Tuning a nanobody against a sulfur carrier protein

The target is the sulfur carrier subunit of molybdopterin synthase from a Candidatus Bathyarchaeota archaeon. The site combines hydrophobic strand residues, a short helix and several loops carrying charged side chains.

Target sequence: MSLETKTVEIRVRLLGFLARLYGSDEITLRFDEKPRLIELLGKLAGRKRRFRRALFDEEGDLRWNILLLVNRRDVSVLDGLDTRLKDGDEVVLAPISHGS

Starting nanobody: QVQLVESGGGLVQAGGSLRLSCAASGRIENIWALGWFRRAPGKEREFVATIKILNGMRFYTDSVKGRFTISRDHAKNTVSLQMNSLRPEDTAVYYCAAIFLDLDDGFFRVYEYWGQGTRVTVSA

Here is the predicted structure of the unmutated complex.
């Protein structure tokens, strides 16, 4: 018996310098099942070294000045990086950095 | 309006410790992050440490990891920075910062409020 699972598509929007480092301001990522946000960020960053370093420090922790929104809601009012995503969700990554 | 009052700065010998404190008052609902930045002579203001208010996550710049600890008193909206193993390069004016986010229909706006700063001098 073969079970076909629906592909989960997540739209990712990048703002500011993140878009420039990535080379695009909008990406669609596909998953076989509903991913957690941290899994999406890992797939998004991939092998893009400069982009990955803009998101994560050397210890692999998200940098303080990255805003993460899922469907226009700050992940701090959700489950943070463990937030489960579903088909059609929009994830926005935006640097909060000012001229510090 | 938000008011930020820093305290705890001073002169200390290298290897010593200081504890900075910052009290936030006024319209403090929805503070997104509360923390510390510093400006050394002749340099730009740089990030030191913050706490995200809703989930308590703490962040540090690389040069202070393991030496500085940020902590928060939830009841008083006070943030403290314990600075251990101080070095002459930690000499700076330290500013408390309160950062707010307004999210509106796919837009966001960042508002920053700053204290007047407290001077820390670390002598060799």
């Amino acid at each position: 018996m073969s079970l076909e699972t629906k592909t989960v598509e997540i739209r990712v929007r990048l703002l500011g310098f993140l878009a420039r480092l990535y080379g695009s301001d909008e990406i669609t990522l596909r998953f076989d099942e509903k991913p957690r946000l941290i899994e999406l960020l890992g797939k998004l960053a991939g092998r893009k070294r400069r982009f990955r370093r803009a998101l994560f420090d050397e210890e692999g922790d998200l940098r303080w000045n990255i805003l993460l929104l899922v469907n226009r809601r700050d992940v701090s009012v959700l489950d943070g990086l463990d937030t489960r995503l579903k088909d059609g969700d929009e994830v926005v990554l935006a640097p909060i950095s000012h001229g510090s | 309006q938000v008011q930020l009052v820093e305290s705890g700065g001073g002169l200390v010998q290298a290897g010593g410790s200081l504890r900075l404190s910052c009290a936030a008052s006024g319209r403090i609902e929805n503070i997104w992050a509360l923390g510390w930045f510093r400006r050394a002579p002749g340099k730009e203001r740089e990030f030191v440490a913050t706490i995200k208010i809703l989930n308590g996550m703490r962040f540090y710049t690389d040069s202070v990891k393991g030496r500085f600890t940020i902590s928060r008193d939830h009841a008083k909206n006070t943030v403290s920075l314990q600075m251990n193993s101080l070095r002459p390069e930690d000499t700076a004016v330290y500013y408390c910062a309160a950062i707010f986010l307004d999210l509106d229909d796919g837009f966001f706006r960042v508002y920053e409020y700053w204290g007047q700063g407290t001077r820390v001098t670390v002598s060799a």

All structures and binding outcomes here are computed predictions, with nothing measured in the lab. Numbering runs sequentially along each chain, without an antibody scheme, and residues belong to the binder unless labelled as the target's.

At the start, W32, F37, F47, F59 and I99 surround target W64, while CDR3 covers target L67, L69, A94 and I96. Each candidate is built from the best design so far, the parent sequence.

1. The swaps are W to L at position 32, F to K at 59 and E to H at 112. W32 touches target W64 and I96 and hydrogen-bonds to target D74, F59 lies against target L62, R63 and W64, and E112 grazes target H98. With these in place, the binder is predicted to fall far short of the parent sequence. It has no reliable placement, plausibly because two rings around target W64 are gone.

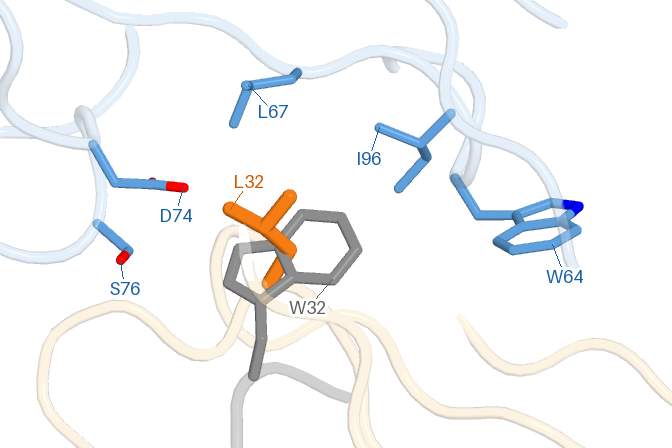
W to L at position 32 near target W64, D74 and I96, with the old side chain gray, the new one orange and the target's residues blue. In every panel, a dashed line is a polar contact in that particular model; the text counts only contacts that most of the models share.

2. This candidate swaps E to Y at position 112, where the CDR3 glutamate only brushes target H98. It is the stronger predicted binder and becomes the parent sequence. Y112 rests on target H98 and G99 and hydrogen-bonds to the backbone of target S97. The ring seems to suit this tail well enough to outweigh the loosening of K52 and I99 from target W64.

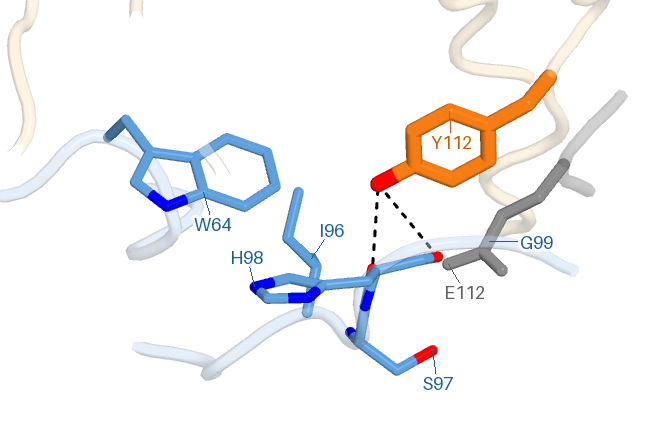
E to Y at position 112, beside target S97, H98 and G99.

3. Next come L to V at positions 101 and 103, and V to I at 110. L101 contacts target L67 and D74, L103 contacts target L69, R73 and D74, and V110 meets target I96. The predicted call: far worse. No dependable pose emerges. The valines may be too short, though no swap is tested alone.

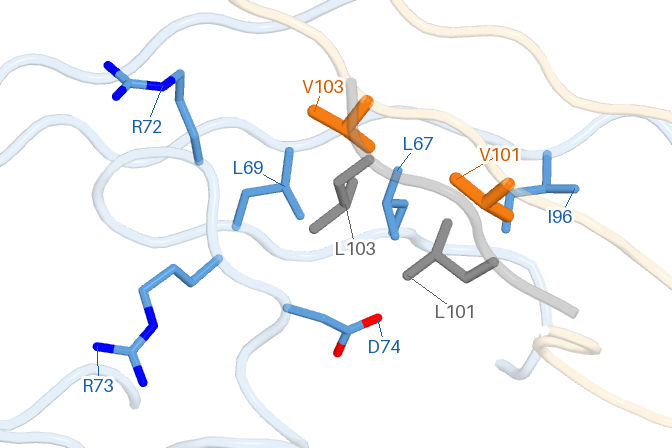
L to V at positions 101 and 103, near target L67, L69 and D74.

4. Here the swaps are D to I at position 102, D to G at 105 and V to I at 110. Neither aspartate holds a steady contact in the parent sequence, while V110 sits on target I96. Following these swaps, the nanobody is expected to bind far more weakly. Its placement is uncertain, and the old contacts do not explain the drop.

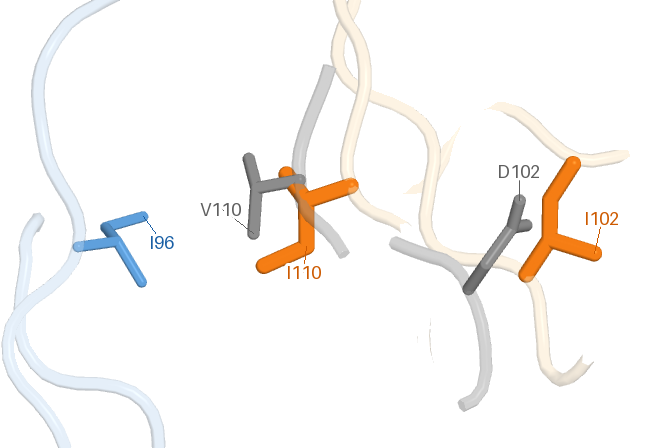
V to I at position 110 and D to I at 102, overlaid on the parent's pose with target I96.

5. This candidate carries R to T at position 58, L to V at 101 and G to D at 106. R58 has no stable partner, L101 touches target L67 and D74, and G106 skims target R72. With these in place, the modelled binder underperforms the parent sequence. T58 and D106 gain nothing, while V101 keeps only target L67, so its shorter reach may contribute.

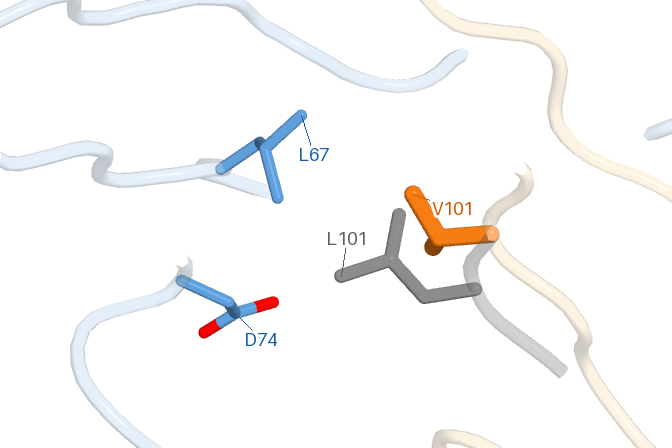
L to V at position 101, with target L67 and D74.

6. L to N at position 54 joins L to V at 101 and F to V at 108. L54 lightly touches target S76 and V77, L101 meets target L67 and D74, and F108 covers target L67 and A94. This candidate is the weaker predicted binder. It has no trustworthy pose, perhaps because both CDR3 side chains over target L67 shrink together.

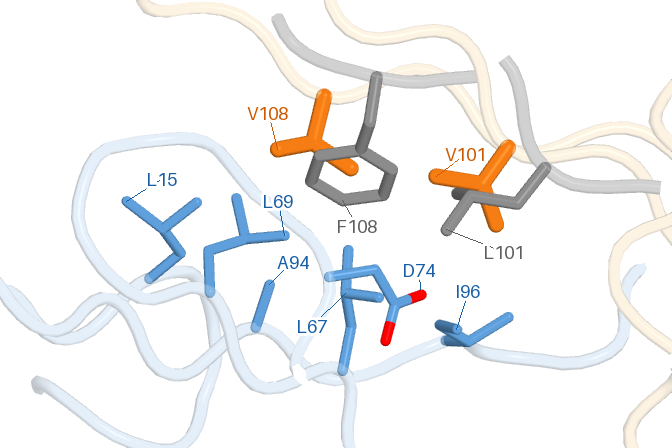
F to V at position 108 and L to V at 101, around target L67, D74 and A94.

7. The swaps are M to I at position 57 and V to I at 110. M57 grazes target L81, and V110 leans on target I96. The computed call: far worse. The binder cannot be placed with confidence, and these modest contacts offer no clear reason.

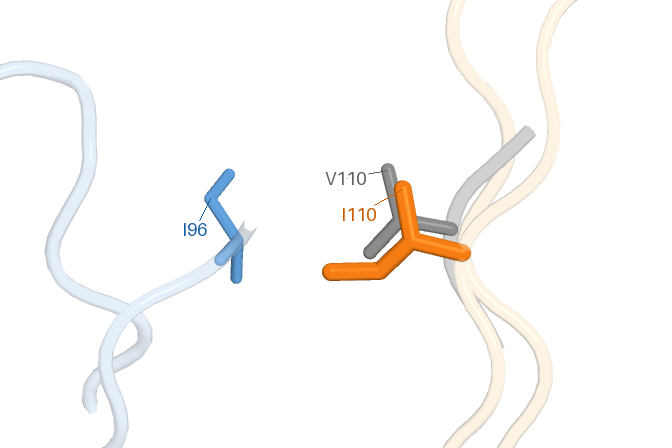
V to I at position 110, next to target I96.

8. K to R at position 52 comes with D to G at 105 and V to I at 110. K52 just reaches target W64, D105 has no steady partner, and V110 touches target I96. Following these swaps, predicted binding is stronger, and all three enter the parent sequence. R52 hydrogen-bonds to the backbone of target W64 and lies against target S76, while contacts at 105 and 110 are unchanged. Arginine's reach and broad donor group may help, although this swap is not isolated.

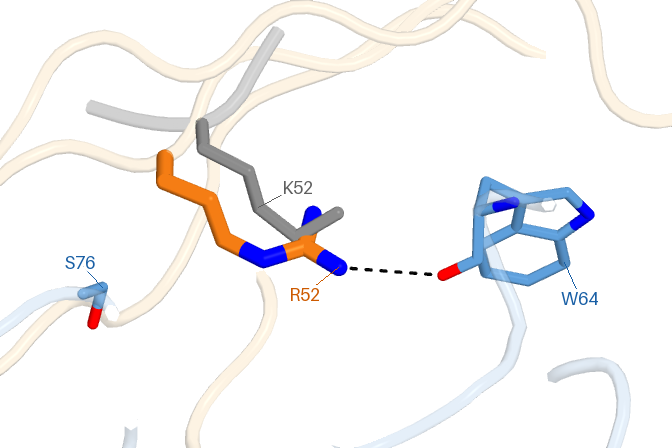
K to R at position 52, with target W64 and S76.

9. Next are T to E at position 50 and F to V at 108. T50 brushes target W64, and F108 spans target L67 and A94. With both in place, the binder is predicted to underperform the parent sequence by a wide margin. E50 hydrogen-bonds to target H98, and V108 keeps only target L67. Contacts form at target S76, but F37 and R52 lose their hold on target W64, suggesting that a charge disturbs this aromatic cluster.

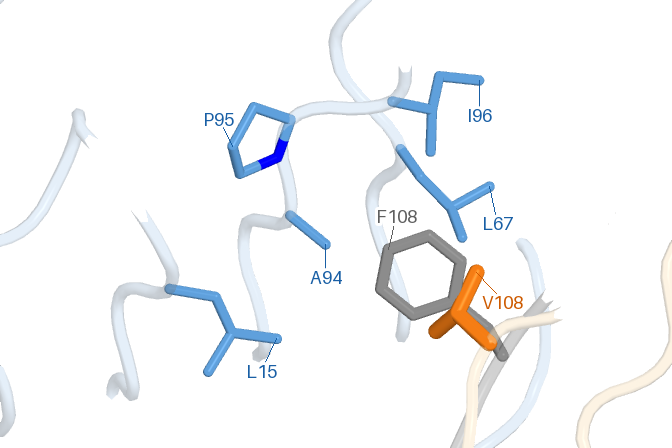
F to V at position 108, near target L67, A94 and I96.

10. Now F to V at position 108 stands alone, replacing the ring over target L67 and A94. This candidate is the weaker binder in the prediction. V108 retains target L67 but loses target A94, so it is probably too small to bridge them. The milder drop suggests that E50 adds its own cost in candidate 9.

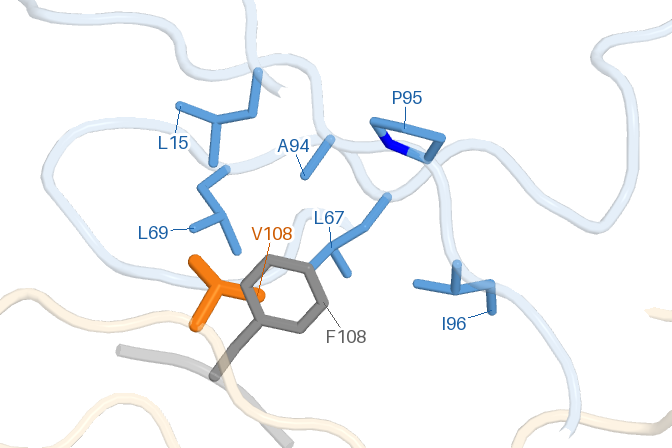
F to V at position 108, with target L67, L69 and A94.

11. The swaps are R to M at position 52 and F to L at 108. R52 engages target S76 and the backbone of target W64, while F108 covers target L67 and A94. The predicted call: far worse. No convincing pose remains. Methionine cannot donate arginine's hydrogen bond and leucine lacks a flat ring, and either loss could matter.

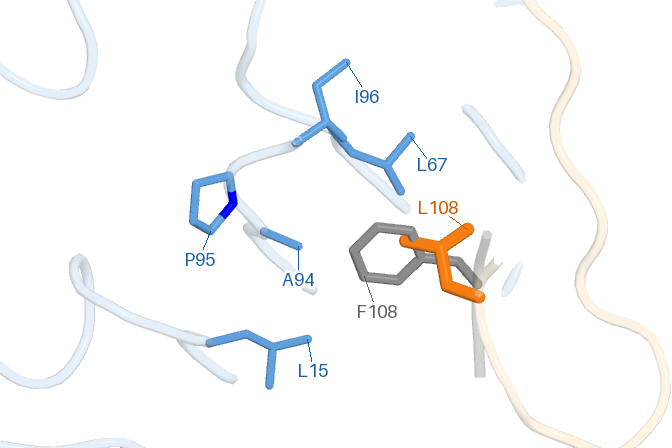
F to L at position 108, overlaid on the parent's pose by target L67 and A94.

12. This candidate pairs L to V at position 54 with G to D at 106. L54 skims target S76 and V77, and G106 has no lasting contact. Following these swaps, the nanobody is expected to bind more strongly, and both are carried forward. V54 nestles against target V77, D106 forms a salt bridge with target R72, and W32 and M57 gain contacts with target S76. Closer helix packing and charge pairing may both help. D106 makes no such bridge in candidate 5, so context appears to matter.

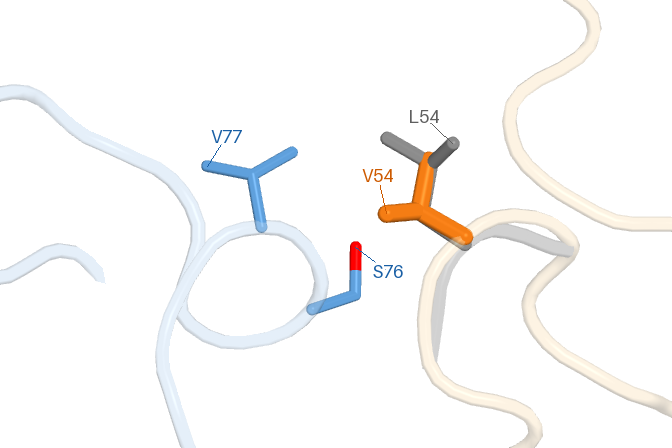
L to V at position 54, beside target S76 and V77.

13. Here come N to S at position 55, F to I at 108 and Y to I at 112. N55 hydrogen-bonds to target S76, F108 covers target L67, A94 and I96, and Y112 holds target S97 through G99. With these in place, the modelled binder falls far behind the parent sequence. S55 loses its hydrogen bonds, I108 shifts to target L15, L69 and V92, and I112 keeps only target H98. The losses probably add up.

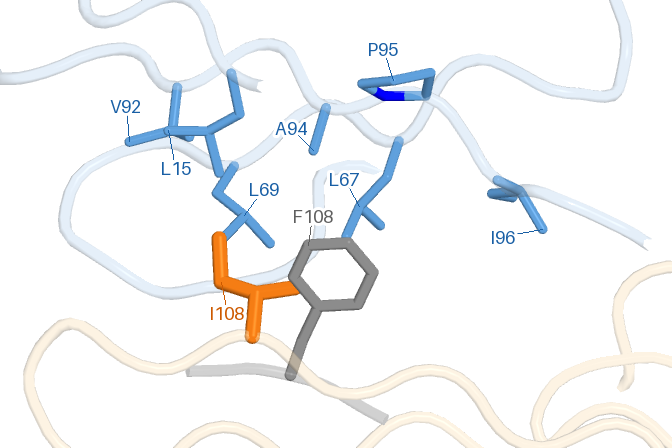
F to I at position 108, among target L15, L67, L69, V92 and A94.

14. The swaps are L to V at position 103 and Y to I at 112. L103 rests on target L69, and Y112 lies along target S97 through G99. This candidate is the weaker predicted binder. V103 has no steady contact and I112 touches only target H98. New hydrogen bonds from N55 to the backbone of target V75 and L78 may partly compensate.

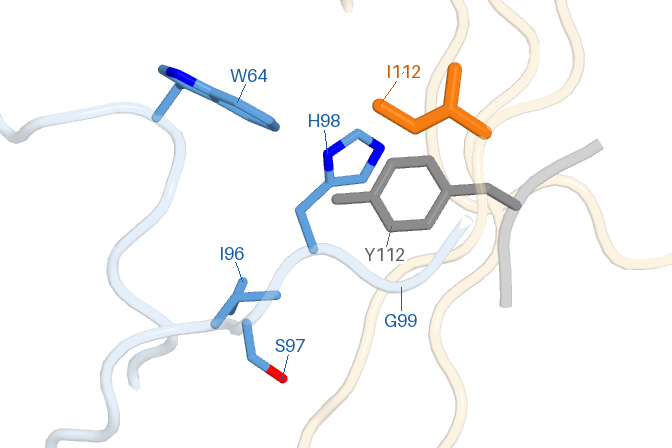
Y to I at position 112, near target S97, H98 and G99.

15. Y to I at position 112 now appears alone, replacing the tyrosine along target S97 through G99. The computed call: far worse. I112 keeps target H98 but loses target G99 and the hydrogen bond to target S97, probably for lack of a ring and hydroxyl. M57 also leaves target S76.

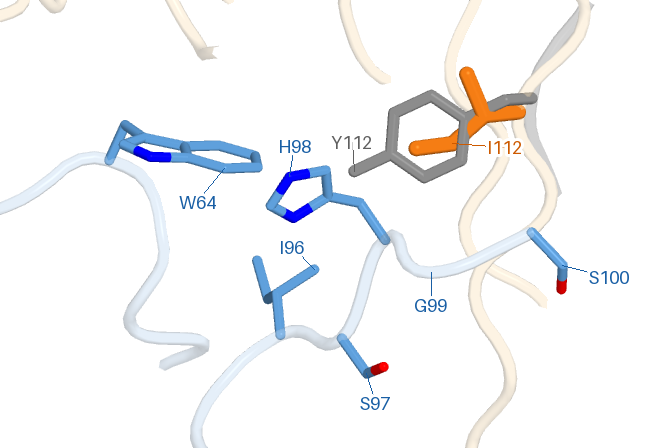
Y to I at position 112, with target W64 and I96 through S100.

16. This candidate combines N to S at position 55, L to V at 101 and Y to I at 112. The old residues contact target S76, target L67 and D74, and the target's tail, respectively. Following these swaps, predicted binding is far weaker. There is no reliable pose, and losing Y112 could by itself account for a drop this large.

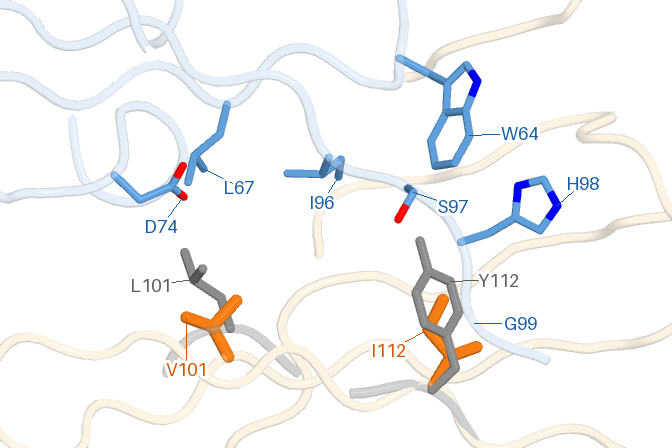
Y to I at position 112 and L to V at 101, overlaid on the parent's pose near target L67, D74 and H98.

17. The swaps are V to A at position 54, L to K at 103 and I to R at 110. The old side chains sit on target V77, L69 and I96, respectively. With these in place, the binder is predicted to do far worse than the parent sequence. Its placement is unresolved, plausibly because one hydrophobic partner shrinks and two become charged.

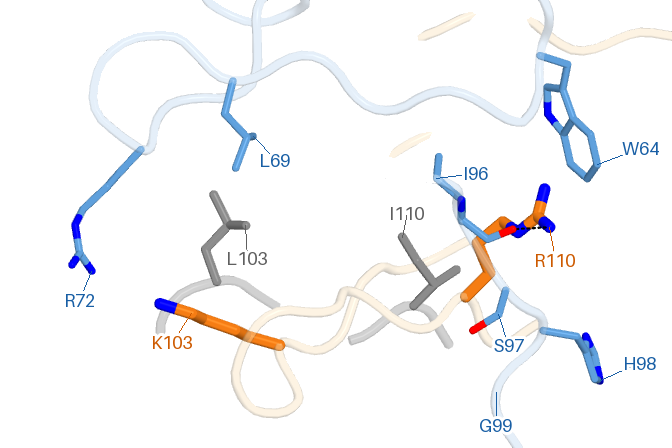
I to R at position 110 and L to K at 103, near target L69, R72 and I96.

The best design is candidate 12, predicted to bind far better than the start, with moderate confidence in its interface. It carries K to R at position 52, L to V at 54, D to G at 105, G to D at 106, V to I at 110 and E to Y at 112.

Final sequence: QVQLVESGGGLVQAGGSLRLSCAASGRIENIWALGWFRRAPGKEREFVATIRIVNGMRFYTDSVKGRFTISRDHAKNTVSLQMNSLRPEDTAVYYCAAIFLDLDGDFFRIYYYWGQGTRVTVSA

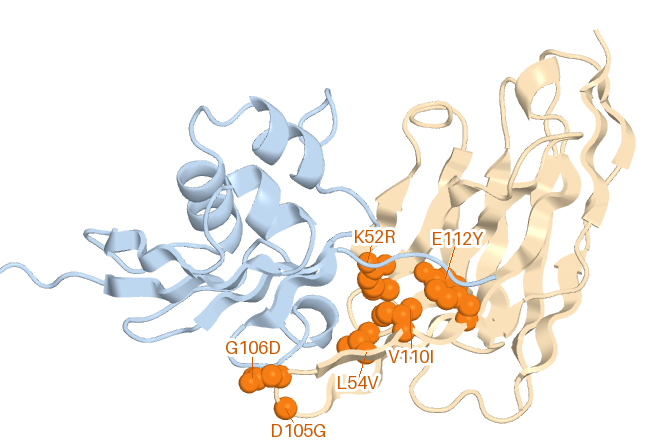
The final complex, with the target pale blue, the binder pale orange and side chains that differ from the start as orange spheres.

What does this target want? The predictions most clearly favor two aromatics, each tested by a single swap: Y112 along target S97 through G99, and F108 across target L67 and A94. They also favor keeping W32 by target D74 and I96, and F37, F47 and F59 around target W64, although positions 37 and 47 are never varied.

On the less certain evidence of combined swaps, they favor hydrogen bonding from R52 and N55 to the target's backbone, a compact V54 on target V77, and an acidic D106 facing target R72. Leucines suit positions 101 and 103, and position 110 appears to need a hydrophobic partner for target I96, with no demonstrated advantage of isoleucine over valine. The predictions argue against trimming the aromatics, shortening those CDR3 leucines, or placing new charges against target W64, L69 and I96.